The target is the halobacterial output domain-containing protein from Halorubraceae, possibly just one domain of it.

Target sequence: MSVTATGHAESPSQAVVEAVAEREGVDPTDLTVPLYDAVDPEALDAVVQEALKYDDPSFRIEFRYYGYTISVSADGSVEVSETA

Starting nanobody, numbered sequentially along the chain: QVQLQESGGGLVQAGGSLRLSCAASGRTDSLNVMGWFRQAPGKEREFVTAIFSAAGLTNYADSVKGRFTISRDNAKNTAYLQMNSLKPEDTAVYYCAGDVGLRLSIGDEYDYWGQGTQVTVSS

This is the structural model for those sequences.
């Protein structure tokens, strides 16, 4: 058994795509809805990078993508939930 | 400590455009997210869009994607909602909302709310 993934999260936006692809059981390049349809990936990355400077434990970004609720924390970690 | 005042509502023909403004005053340096919700007669208030102050990260409800654009002028502490290709279904009271946390949420648990501005789209 192998997991095909582009290394561990070089960016929060990449981590979101990789997490969703893993839930879907496909390569990230096979996702049919690009992340940009839900949020601007560069803006997401910039906000998280800024949050790291302040070490704010209340930081999170929540949005809907690919039928999931996505939550991105200050350290760039991503949680994917199938329910709202 | 933060007051939000909407403006720019009115009557517009279907297919037309309208621009709403939301001016924030008071302790606005802590206002990290601004957004818009709307409530049609007999309906629950629903999320329209929101923007983070720092990087312009935005989120849109599916029903308005491609037609509405949120922006923010941080120097003026003002958020704008450009509404294009308006439909009768967009008729609602539009509320400005603001949040002091670093949270972009689609739920209506924002810290501050304006009093609303009426948008009416005639067919």
């Amino acid at each position: 058994m192998s997991v095909t993934a582009t290394g561990h999260a070089e960016s929060p936006s990449q981590a979101v795509v990789e997490a969703v692809a893993e839930r879907e059981g496909v390569d990230p390049t096979d996702l049919t809805v690009p992340l940009y349809d839900a949020v601007d990936p560069e803006a997401l990355d910039a906000v998280v990078q800024e949050a790291l400077k302040y070490d704010d434990p209340s930081f999170r970004i929540e949005f809907r993508y690919y039928g999931y609720t996505i939550s991105v924390s200050a350290d760039g970690s991503v949680e994917v939930s199938e329910t709202a | 400590q933060v007051q939000l005042q909407e403006s720019g509502g009115g009557l517009v023909q279907a297919g037309g455009s309208l621009r709403l403004s939301c001016a924030a005053s008071g302790r606005t340096d802590s206002l990290n997210v601004m957004g818009w919700f709307r409530q049609a007669p007999g309906k629950e208030r629903e999320f329209v869009t929101a923007i983070f102050s720092a990087a312009g990260l935005t989120n849109y409800a599916d029903s308005v994607k491609g037609r509405f654009t949120i922006s923010r002028d941080n120097a003026k502490n003002t958020a704008y909602l450009q509404m294009n290709s308006l439909k009768p279904e967009d008729t609602a009271v539009y509320y400005c909302a603001g949040d002091v946390g670093l949270r972009l949420s689609i739920g209506d648990e924002y810290d501050y709310w304006g009093q609303g501005t009426q948008v009416t789209v005639s067919s």

All structures and binding effects here were computed rather than measured, so however plausible they sound, they are only predictions.

The first mutant was S to A at position 105, in the binder's CDR3. The starting design had no reliable placement on the target, so S105 had no contacts to assign. Checked in silico, the substitution looked like a wash. Removing the hydroxyl left the placement just as uncertain, and S105 stayed.

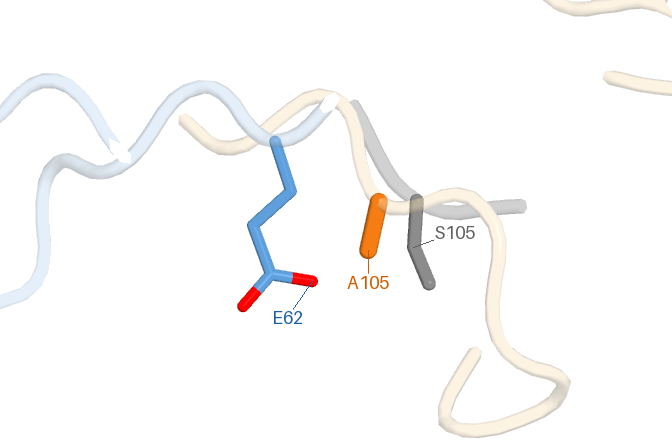
S to A at binder position 105 near target E62, with the old side chain in gray, the new one in orange and target residues in blue. Only one of the repeated predictions is pictured each time, with dashes for its possible hydrogen bonds; the text goes by what most predictions agree on, which may be fewer bonds.

Next came F to W at position 52, in CDR2, where the partners were equally unknown. With this substitution, predicted binding stayed put. The larger ring did not settle the binder on the target either, so F52 was kept.

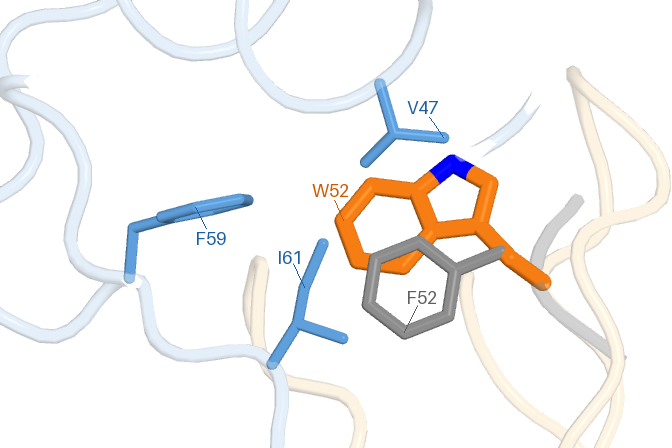
F to W at binder position 52, with target V47, F59 and I61.

T to A at position 58 changed another CDR2 residue with no assignable contacts. Binding rose, per the model, making this the best design so far. The binder now had a defined placement, in which A58 only grazed target A38 and V39. Such light contact suggested that the gain came from removing an awkward branched side chain.

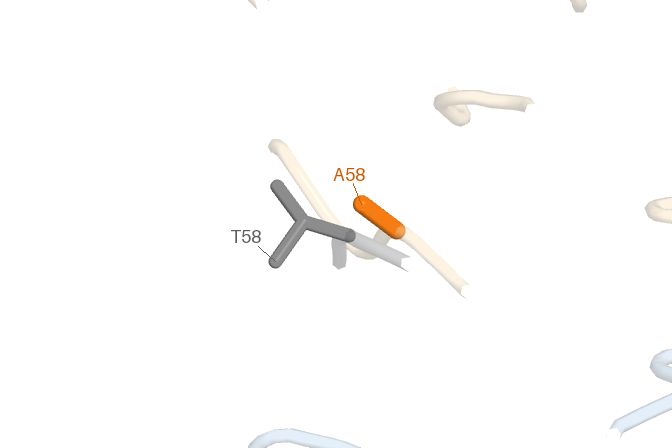
T to A at binder position 58, with no target residue near enough to show.

I to M at position 106 replaced a CDR3 residue that lay against target E62 and made a backbone hydrogen bond with it. The complex was predicted to be more stable, and M106 was carried forward. It kept both interactions and also reached target F63 and R64, although binder S105 lost a hydrogen bond to E62. The longer, unbranched side chain probably covered more of this target strand.

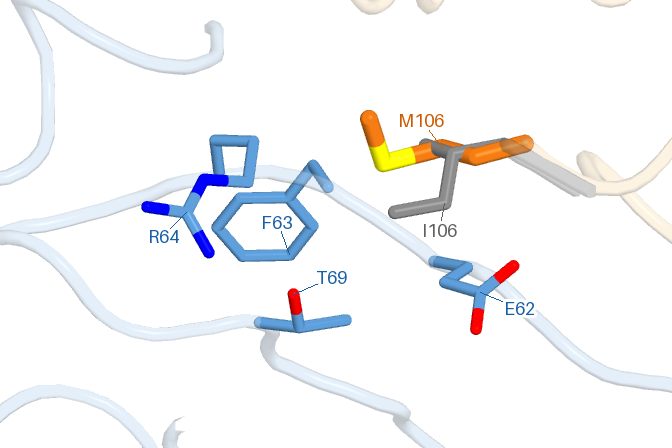
I to M at binder position 106, with target E62, F63, R64 and T69.

M to S at position 106 then altered the residue spanning target E62, F63 and R64. It left the predicted hold far looser than in the best design so far. The binder no longer had a dependable placement, presumably because a short polar side chain could not replace methionine's nonpolar surface.

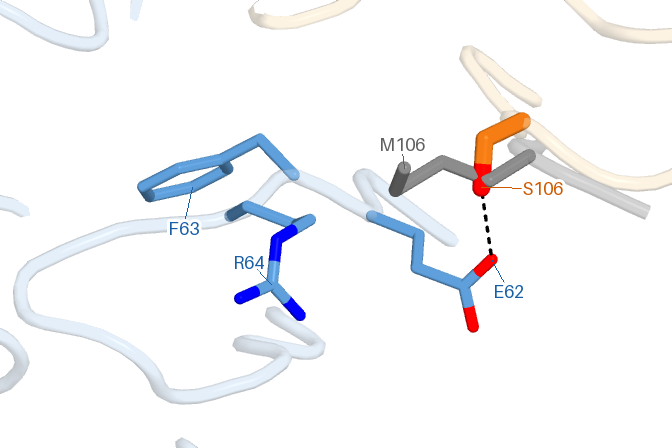
M to S at binder position 106, with target E62, F63 and R64.

M to F at position 106 started from the same methionine on the same strand. Taken on its own, it appeared to disfavor binding in the model, so M106 stayed. F106 kept the old contacts and added target T69, and binder S105 regained its bond to E62, but binder R103 came off target R60. A rigid ring may have fitted less comfortably than a flexible chain, despite touching more.

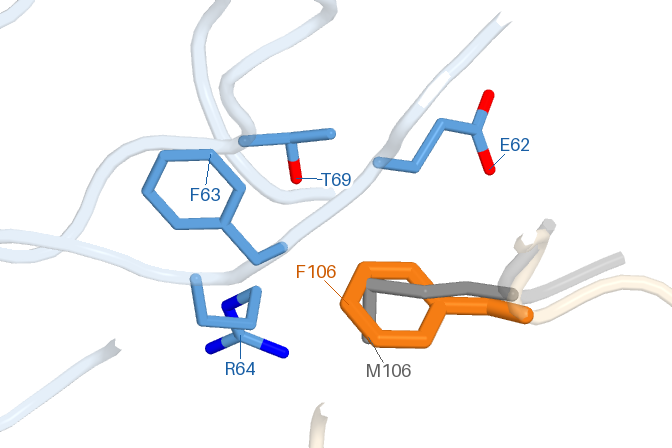
M to F at binder position 106, with target E62, F63, R64 and T69.

L to N at position 102, in CDR3, involved a residue whose backbone hydrogen-bonded to that of target R60. In silico it looked like an upgrade and became the best design so far. N102 kept the bond and rested against target F59. Over in CDR2, A55 picked up target A43 while L57 let go of target V47. A small polar side chain may have suited this target loop, though the contacts shifted too widely to isolate a cause.

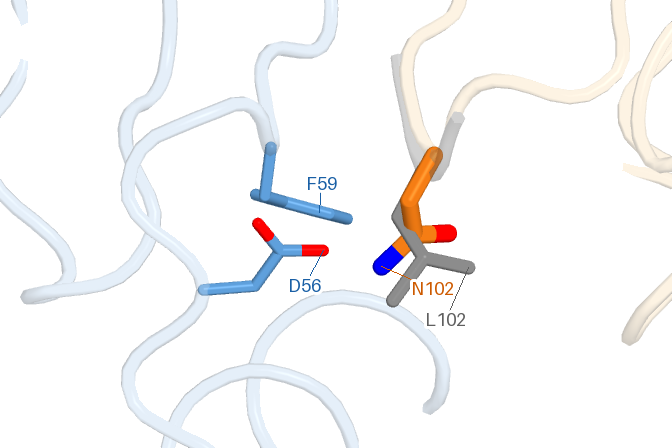
L to N at binder position 102, with target D56 and F59.

E to D at position 109 shortened a CDR3 residue that formed a salt bridge with target R60. Modelled binding stayed about where it was, and E109 remained. D109 had no lasting target contact. Binder F52 and L57 gained target I61 and V47, respectively, while A55 lost target A43. Either the salt bridge contributed little or those shifts made up for it.

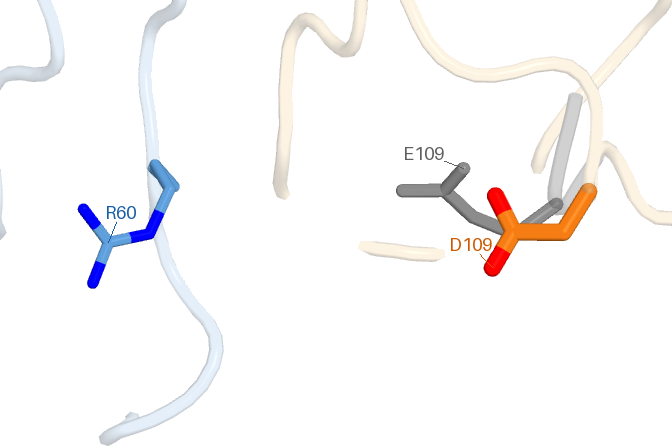
E to D at binder position 109, with target R60.

R to K at position 103 changed a CDR3 residue lying against target R60. Binding held steady, per the model, and the substitution was not kept. K103 lay against R60 too, and the same F52 and L57 contacts appeared. Arginine's particular head group seemed unnecessary here.

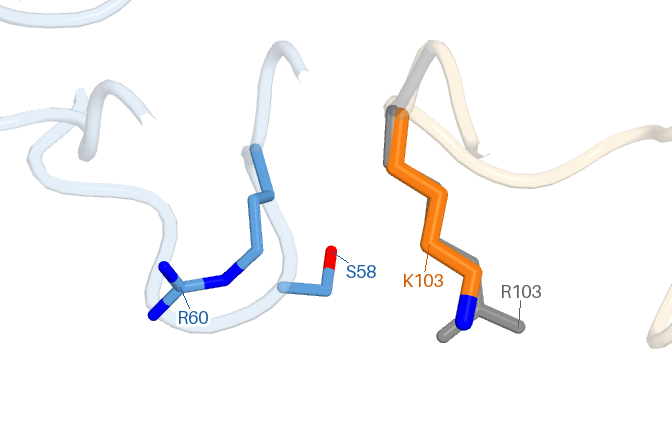
R to K at binder position 103, with target S58 and R60.

A to I at position 58 enlarged the residue that brushed target A38 and V39. The complex was predicted to be far less stable, so A58 stayed. I58 still only brushed that pair, the extra F52 and L57 contacts recurred, and binder R103 moved from target R60 to S58. None of this clearly explained so large a drop. Isoleucine and threonine both branch at the beta carbon and both trailed alanine, so CDR2 may have had little tolerance for that shape.

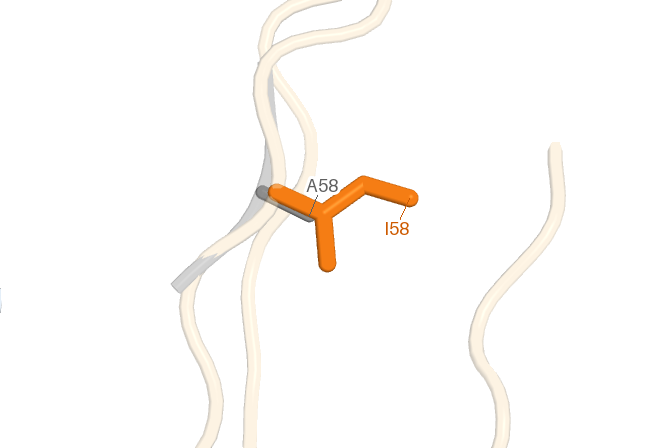
A to I at binder position 58, with no target residue near enough to show.

L to I at position 104 concerned a CDR3 residue that sat against target I61 and paired its backbone with R60 and E62. The predicted hold became far looser, and L104 was retained. I104 kept all those interactions, and F52 and L57 again gained theirs, so the contacts did not account for the loss. Moving the branch closer to the backbone possibly spoiled a snug fit.

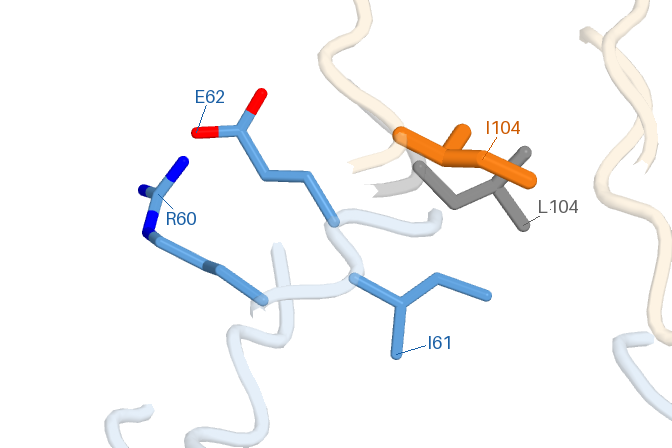
L to I at binder position 104, with target R60, I61 and E62.

R to W at position 103 returned to the arginine alongside target R60. By itself, it appeared neutral for predicted binding and was not adopted. W103 still leaned on R60, while binder S105 gained a hydrogen bond to target E62 and N102 lost its backbone bond to R60. With arginine, lysine and tryptophan all comparable, side-chain length or bulk may have mattered more than charge.

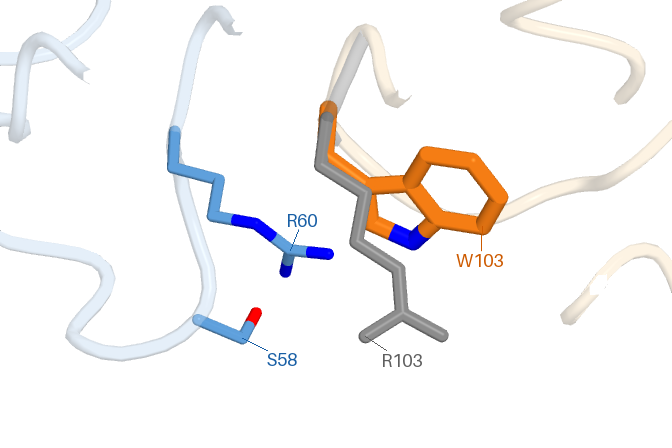
R to W at binder position 103, with target S58 and R60.

L to F at position 57 changed a CDR2 residue nestled among target V39, A43, L44 and I61. The computed result looked like a downgrade, so L57 stayed. F57 kept those neighbors and added V47, binder A55 slid from target A43 to V47, and F52 gained target I61. The ring probably crowded a hydrophobic patch that leucine already filled well.

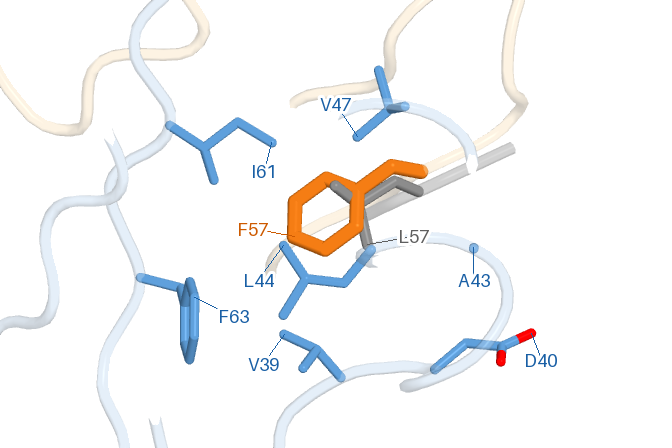
L to F at binder position 57, with target V39, D40, A43, L44, V47, I61 and F63.

V to A at position 33 trimmed a CDR1 residue that had no persistent contact with the target. Predicted binding went up, giving a new best design so far. A33 made no persistent contact either, so the effect was presumably indirect, perhaps through more room for the neighboring loops.

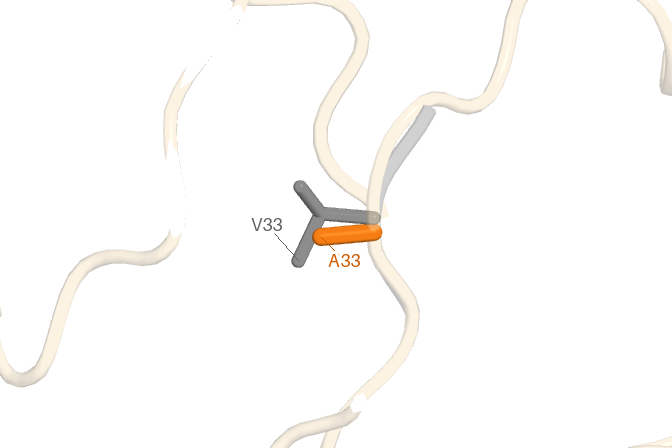
V to A at binder position 33, with no target residue near enough to show.

L to Y at position 104 revisited the leucine on target I61, with its backbone bonds to R60 and E62. Binding dropped sharply, per the model, and L104 stayed. The binder could no longer be placed with any certainty. Tyrosine was likely too bulky and polar for a site where even leucine's isomer had fared poorly.

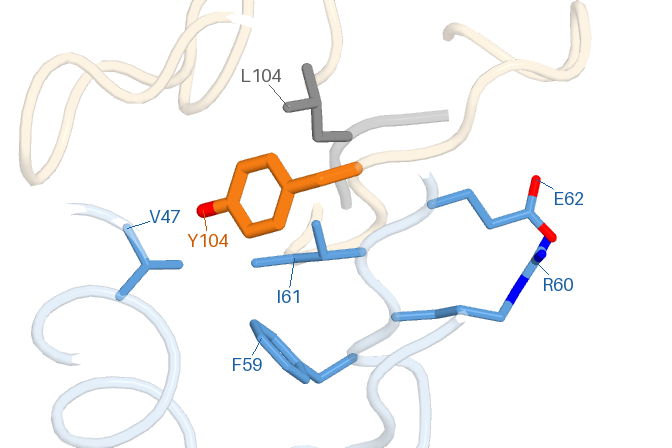
L to Y at binder position 104, with target V47, F59, R60, I61 and E62.

N to L at position 102 restored the original residue. In the best design so far, N102 now hydrogen-bonded to target D56 as well as to the R60 backbone. The complex was predicted to be less stable, and N102 was kept. L102 touched target F59 but made neither bond, and binder F52 lost its own contact with F59. Asparagine had now come out ahead in both directions, suggesting that this spot preferred a small hydrogen-bonding side chain.

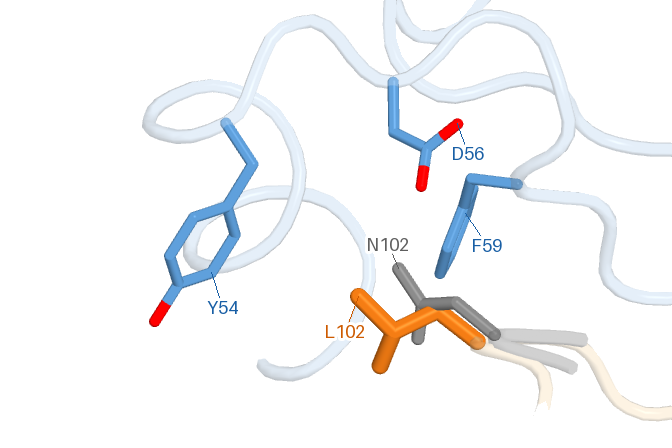
N to L at binder position 102, with target Y54, D56 and F59.

The best design overall carried V to A at position 33, T to A at position 58, L to N at position 102 and I to M at position 106. It was predicted to bind far better than the start, with a well-defined interface.

Final sequence: QVQLQESGGGLVQAGGSLRLSCAASGRTDSLNAMGWFRQAPGKEREFVTAIFSAAGLANYADSVKGRFTISRDNAKNTAYLQMNSLKPEDTAVYYCAGDVGNRLSMGDEYDYWGQGTQVTVSS

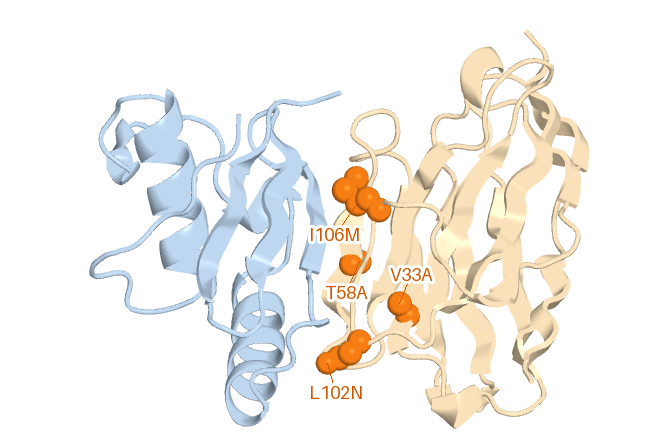
The final complex, with the target in pale blue, the binder in pale orange and the side chains that differ from the start as orange spheres.

For this target, the predictions favored a CDR3 running along target R60 to R64, held by backbone hydrogen bonds from binder positions 102, 104 and 106. They favored asparagine at 102 near target D56, leucine at 104 against I61, and flexible, nonpolar methionine at 106 across E62 to R64. In CDR2, they favored leucine at 57 on the hydrophobic patch of target V39, A43, L44 and I61, with small alanines at 58 and at CDR1 position 33.

Binder F52 on target V47 and F59, A55 on A43, N59 on E62 and F63, and framework D62 and K65 on R64 completed the modelled interface, though their importance was not established. Binder positions 103 and 109 were forgiving of the substitutions tried. The predictions argued against beta-branched residues at 58 or 104, aromatic rings at 57, 104 or 106, serine at 106 and leucine at 102.